The target was an archaeal luciferase-like domain-containing protein: MKFIVSRGNGYSEWESVKGEAEEADKRGFWGYLISDHYMTPGGHAASSTLDAWTALTYLACRTQSIHLGTLVTPIPFRPPGLLAKVVSTLDLISSGRSLLGVGAGWSKPEFDGYSEWSSAKMRVDMTDEGVQLILRLWQDNTVNFEGRFYKASGAVLEPKPVQKPRPPLLFGGEGPRMLRMAGKYADICHIPDWTKPSPWKAREKVLREARRHRRERKLSFAGGSSRPLAPRYERGQQGKKVEEASEQGCEFFIVSFPGPQKESLGWLRDFAKNIIPSFVT

The starting design was an 89-residue minibinder: SNDEELIEIYQGRIELLKVAREIAKALYKAYNALATFIKKLEDAAGGLYQEELSAAKHAAWMKVSKYDYAIFDIEDEIDDLRDRIKELQ

Predicted complex (target, then binder):
């Protein structure tokens, strides 16, 4: 089983993010994923949030083996071609460690501030089309694309990503359309432990869609959650959740270590020392 | 006969989903209005109660998103059921 640390990004948390990512890398975590936000959804003027992709590029220079990406990037936030370029550039800088977490977005204040708000249906449609354009740009020498939402005329994205055939796509979502998209495109599908009616039924739906598309790429599942199970880390509780995810066939487990940097680093080290060794194959 | 029974089941489910959709639309509208109202309170308060108002606004926008997606998911299921009925006819 491979382990992923999840962390929110914010100006006041930047020193915690740097230290946590470096420690996760040293302790053999497979991935370090941050949220992609332009502002807090509450919109408080005194609050701050760093650009996720810029922060990840810095972390790439400070780490050696860990994958770096988002959990998740709303595709409609920015032009998909720009995003494809940003991810390809991070992939080069990191020597093949970038990961793109895909979502459709939910925060109206962020869209009003930086983009354009639309219905969930439209944002999900834009996400599907945007992913198609991104995949074309990573694969094809020259791209001409005429979509409902996005156009590209004579687009060349070079260098191509280092990872072959491409950087991993991670999907996280609960709705039927996002689960179908995960079946179509995802390398990693995260279905949180708290998913209703159950994570198992959602995984079955994703697998059914993957079979319909007859895809060649392996589809893996991530258990755990980007949300902490409790305000404080408890080894027994976390170990039980990892065991359950392992028994369900998850190859990845997402964990978050909330709290002040000193406490969160201690919890990360405890998890790496006392839980990870029982699930290494 | 099995097809006729399935069609009636699917039609009944569509009608229930239409009711659920209207409820979700009403909640979407209510939470959108609540979030807008909290923003007006925040502007009028001139920095007073900033933390409380920001948290309430965030919670309201999360609910707006929840029902935005609920409406979409319900409409998608209705369309799927209509397609299944068409295939049986």

All structures and binding outcomes here were predicted in silico, not measured.

The binder lay against the target through its second helix. At one end, Ser54, Lys57 and His58 met the target's Pro41–His44 loop. In the middle, Trp61 rested on target Lys108 and Pro109, Met62 and Ser65 on Trp106, and Tyr69 hydrogen-bonded to the Gly105 backbone. Farther along, Asp68, Phe72, Asp73 and Asp76 faced target helices bearing Lys121, Arg123, Arg177 and Arg180. This design was the first baseline.

## Design 1: D68Q/F72R

D68Q/F72R was computed to be strongly unfavorable, and no reliable pose emerged. Binder Asp68 had formed a salt bridge with target Arg123, while Phe72 had lain against Ala120, Lys121, Val124 and Arg177. Removing an acid and adding a base probably suited this positive surface poorly, although the two effects could not be separated.

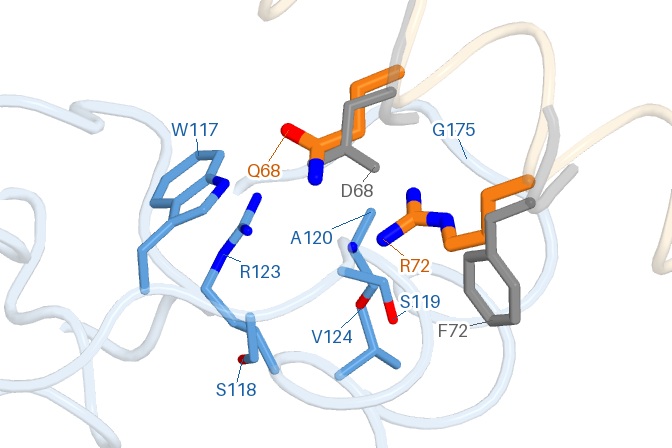
D68Q/F72R overlaid on the earlier pose near target Ala120, Arg123 and Val124, with old side chains gray, new ones orange and target residues blue. Each close-up shows one of several predicted models, with close polar atoms joined by dashes; a bond that most other predictions lack is treated as absent in the text.

## Design 2: D68Y

With D68Y alone, predicted affinity was far lower and the binder's placement uncertain. Aspartate had both paired with target Arg123 and hydrogen-bonded to the Ala120 backbone, roles that a bulky, neutral ring presumably could not fill.

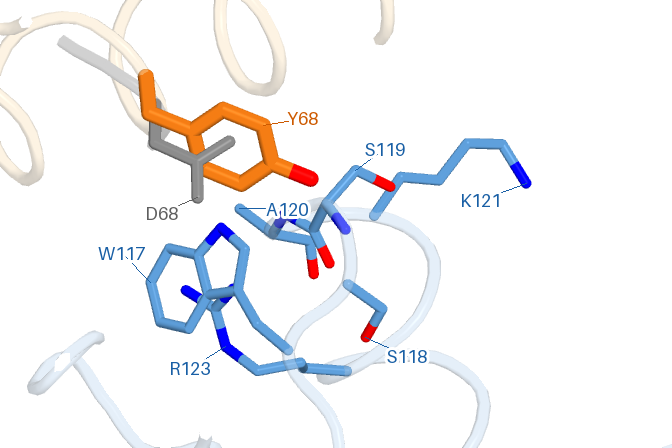
D68Y overlaid on the earlier pose near target Ala120, Lys121 and Arg123.

## Design 3: H58M/D68W

H58M/D68W underperformed severely in silico, giving no dependable complex. Binder His58 had rested on target Pro41 and Gly42. Losing Asp68 may have been enough to explain the result, so the effect of methionine remained unknown.

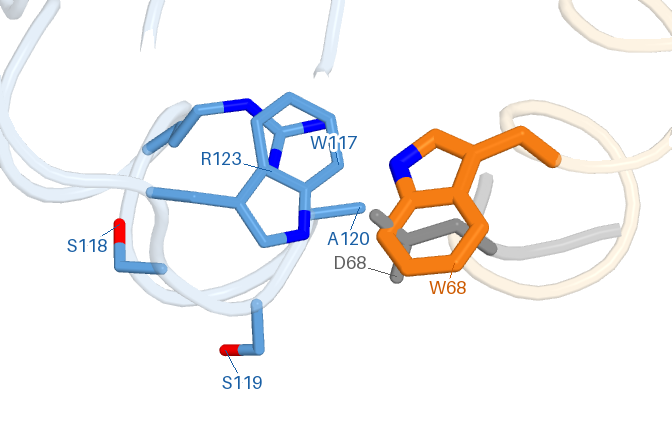
D68W near target Ser119, Ala120 and Arg123.

## Design 4: D68V

D68V was computed to be highly unfavorable, again without a credible pose. Valine is small, so bulk alone was an unlikely explanation at this position. Every replacement tried lacked the carboxylate that had engaged target Arg123.

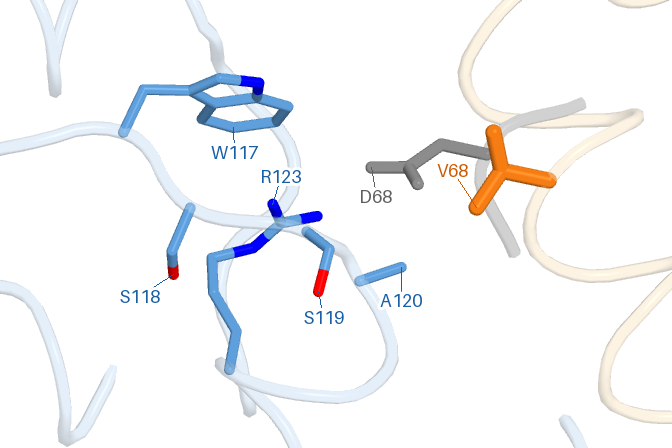
D68V near target Ser119, Ala120 and Arg123.

## Design 5: W61N

W61N outperformed the baseline in silico and replaced it. Asparagine kept tryptophan's contact with target Pro109 but gave up Lys108. Elsewhere, binder Tyr28 gained a hydrogen bond to target Trp117, and Ser54 bonded to the backbone of Gly42 and Gly43. The smaller, polar residue may have let the binder seat better.

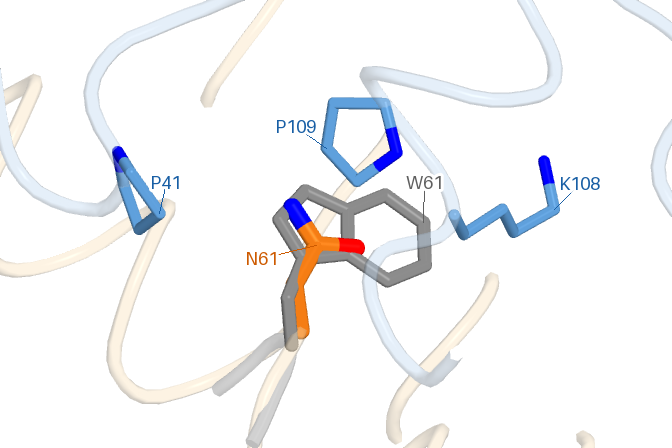
W61N near target Pro41, Lys108 and Pro109.

## Design 6: F72D

F72D raised predicted affinity and was carried forward. Aspartate retained phenylalanine's contacts with target Ala120 and Lys121, lost Val124, and formed a salt bridge with Arg177. Binder Tyr69 also came to rest on target Trp106, and Asp76 on Arg177. Complementary charge appeared more valuable here than aromatic packing.

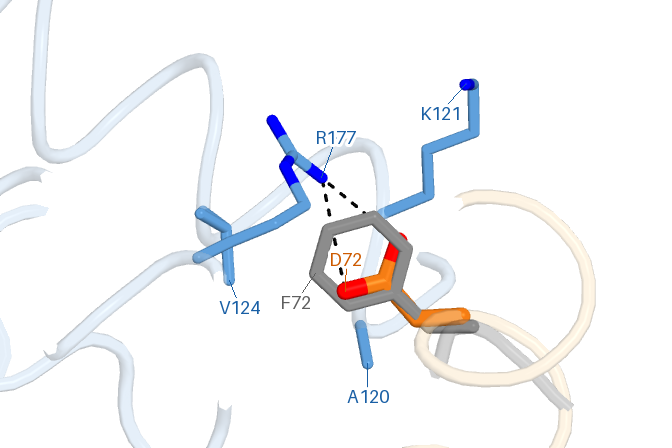
F72D among target Ala120, Lys121, Val124 and Arg177.

## Design 7: D79L

D79L lowered predicted affinity sharply and left the pose unresolved. Binder Asp79 had no persistent target partner, so direct contacts did not explain this. Its charge may have contributed longer-range attraction to the basic surface.

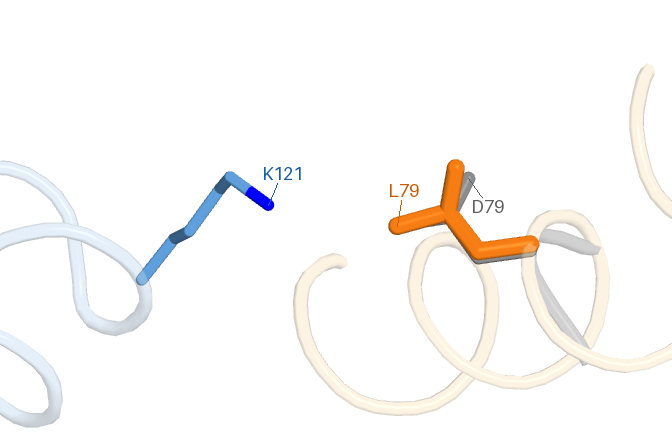
D79L overlaid on the earlier pose near target Lys121.

## Design 8: Y28L/D76L

Y28L/D76L fell far below the baseline in silico, with no trustworthy placement. Leucine could supply neither binder Tyr28's hydrogen bond to target Trp117 nor Asp76's salt bridge with Arg180. Either loss, or both, could have been responsible.

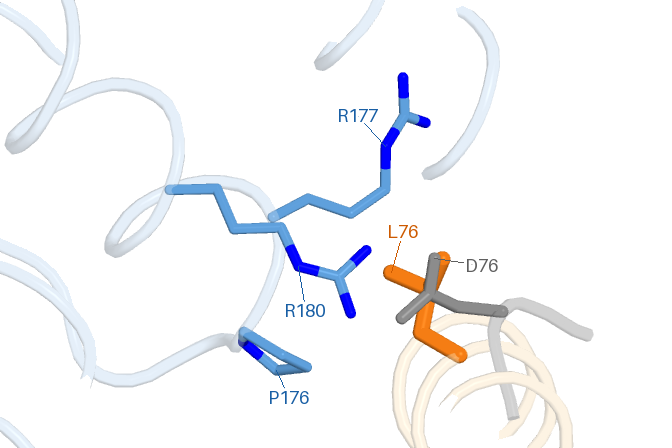
D76L near target Pro176, Arg177 and Arg180.

## Design 9: H58V

H58V was computed to be unfavorable. In the baseline, His58 touched target Pro41, Gly42 and Trp106 and hydrogen-bonded to the Gly42 backbone; valine reached only Pro41. Binder Lys57 picked up a bond to Gly42, but Ser54 lost its bond to Gly43 and Tyr69 left Trp106. A short, branched side chain seemed to support this region less well.

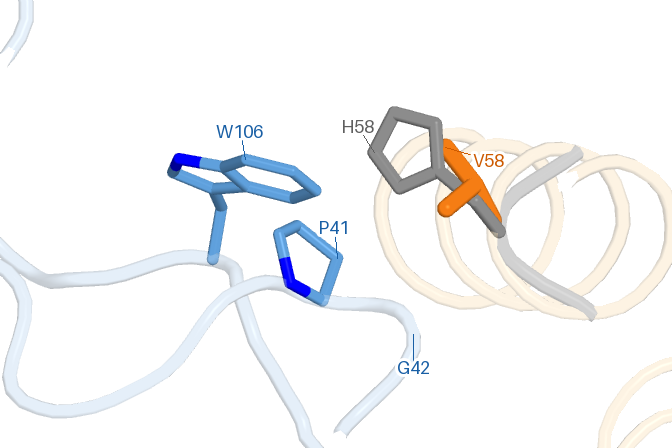
H58V near target Pro41, Gly42 and Trp106.

## Design 10: Y69F

Y69F left predicted affinity essentially unchanged and was not retained. Phenylalanine lost the hydrogen bond to the target's Gly105 backbone but still lay against Trp106 and Ala120, suggesting that the hydroxyl was dispensable.

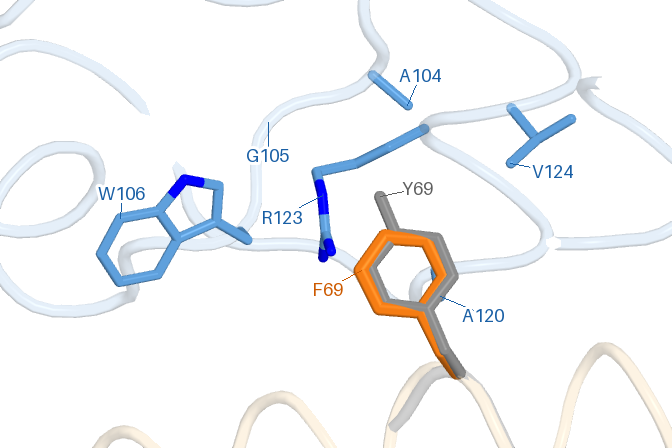
Y69F near target Gly105, Trp106 and Ala120.

## Design 11: N32E/Y69N

For N32E/Y69N, predicted affinity was much lower, and no convincing complex formed. Binder Asn32 had touched target Lys108, and Tyr69 had contacted Gly105, Trp106 and Ala120. Given the tolerance for phenylalanine, loss of the ring was a plausible cause, but glutamate could not be excluded.

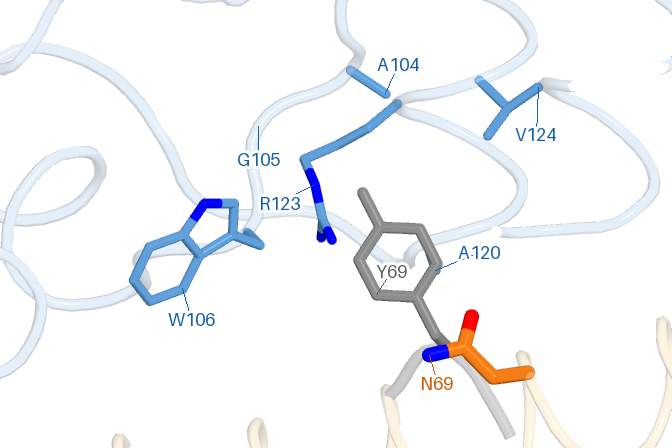
Y69N near target Gly105, Trp106 and Ala120.

## Design 12: N61L

N61L underperformed by a wide margin in silico, although leucine still touched target Pro109. The binder gained contacts from Lys57 to Gly42 and Tyr69 to Ala104, but lost those from Tyr28 to Trp117, Asn32 to Lys108 and Ser54 to Gly43. Like tryptophan, leucine lacked the Trp117 and Gly43 bonds seen with asparagine, suggesting that a small polar residue positioned the binder better.

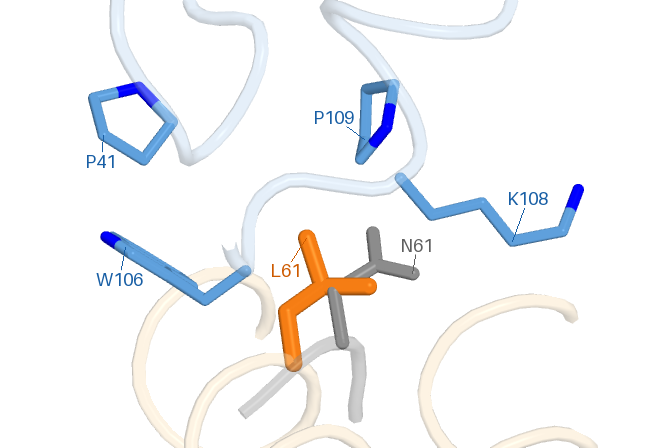
N61L near target Pro41, Trp106, Lys108 and Pro109.

## Design 13: H58Y

H58Y was computed to be roughly neutral, and histidine stayed. Like valine, tyrosine contacted only target Pro41, while binder Ser54 lost its Gly43 bond and Lys57 bonded to Gly42. Here, however, Tyr69 remained on target Trp106 and Asn61 gained a hydrogen bond to the Pro41 backbone, which may have offset the losses.

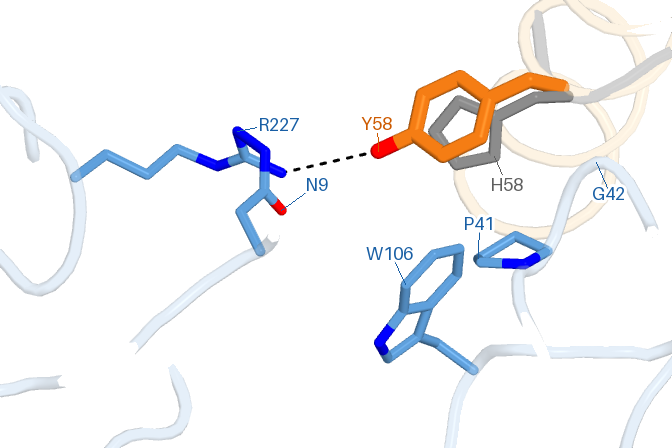
H58Y near target Pro41, Gly42 and Trp106.

## Design 14: Q50H

Predicted affinity was lower with Q50H. Binder Gln50 had lain against target His44 and hydrogen-bonded to it, whereas histidine touched Ala45 instead. Losing contact with His44 probably accounted for the decline.

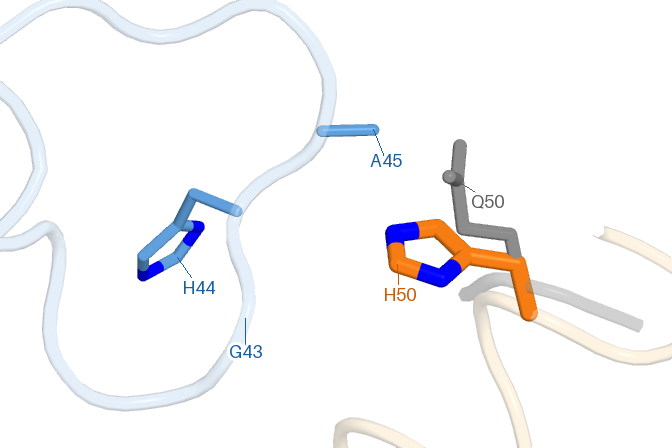
Q50H near target Gly43, His44 and Ala45.

## Design 15: I23L/N32D

I23L/N32D was computed to be favorable and became the baseline. On the binder's first helix, Asp32 kept asparagine's contact with target Lys108 and added a salt bridge to it. Neither residue at position 23 made lasting target contact. The new charge pair was the likelier contributor, though neither change was tested alone.

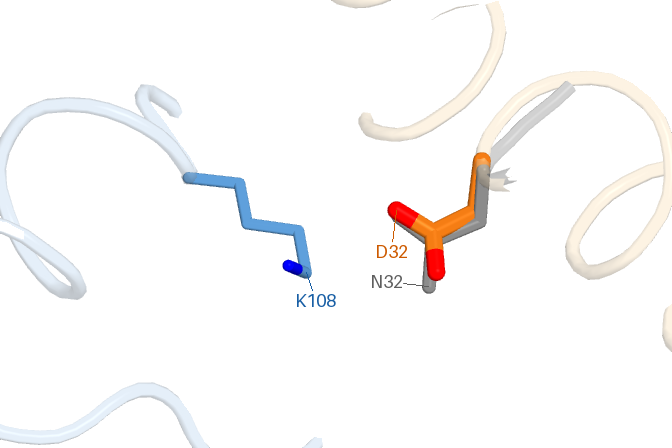
N32D beside target Lys108.

## Design 16: Q50T

Q50T performed about as well as the baseline in silico and was not adopted. Threonine lost the hydrogen bond to target His44 but, unlike histidine, stayed against that residue. Binder Glu75 also gained a salt bridge with target Lys121. Contact with His44 may thus have mattered more than the hydrogen bond.

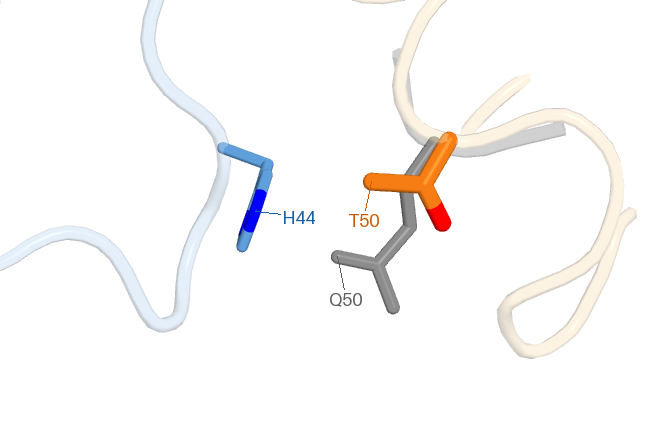
Q50T beside target His44.

## What the predictions favored

Design 15 was the best overall. It carried I23L/N32D/W61N/F72D, with a confidently modelled interface and much higher predicted affinity than the starting design.

Its sequence was: SNDEELIEIYQGRIELLKVARELAKALYKAYDALATFIKKLEDAAGGLYQEELSAAKHAANMKVSKYDYAIDDIEDEIDDLRDRIKELQ

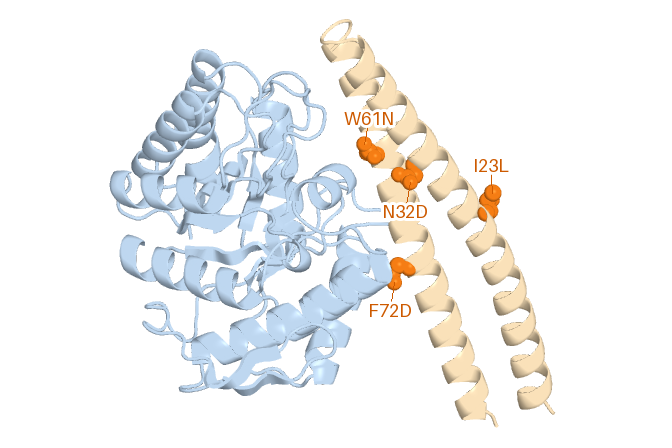
The final complex, with the target pale blue, the binder pale orange and side chains that differ from the start as orange spheres.

The predictions favored acidic binder residues facing the target's basic ones. The evidence was clearest for Asp68 opposite Arg123 and Asp72 opposite Arg177. Support for Asp76 opposite Arg180 and Asp32 opposite Lys108 came only from paired changes.

Elsewhere, they favored small, polar Asn61 beside target Pro109, tyrosine or phenylalanine at 69 against Trp106 and Ala120, histidine or tyrosine at 58 on Pro41, and glutamine or threonine at 50 against His44. Hydrogen bonds from binder Ser54 to the Gly42–His44 backbone and from Tyr28 to Trp117 completed the interface, although neither residue was changed alone.

The predictions argued against neutral replacements for Asp68, large or hydrophobic residues at 61, valine at 58 and histidine at 50. They also disfavored leucine in place of Asp79, even though that acid had no steady partner on the target.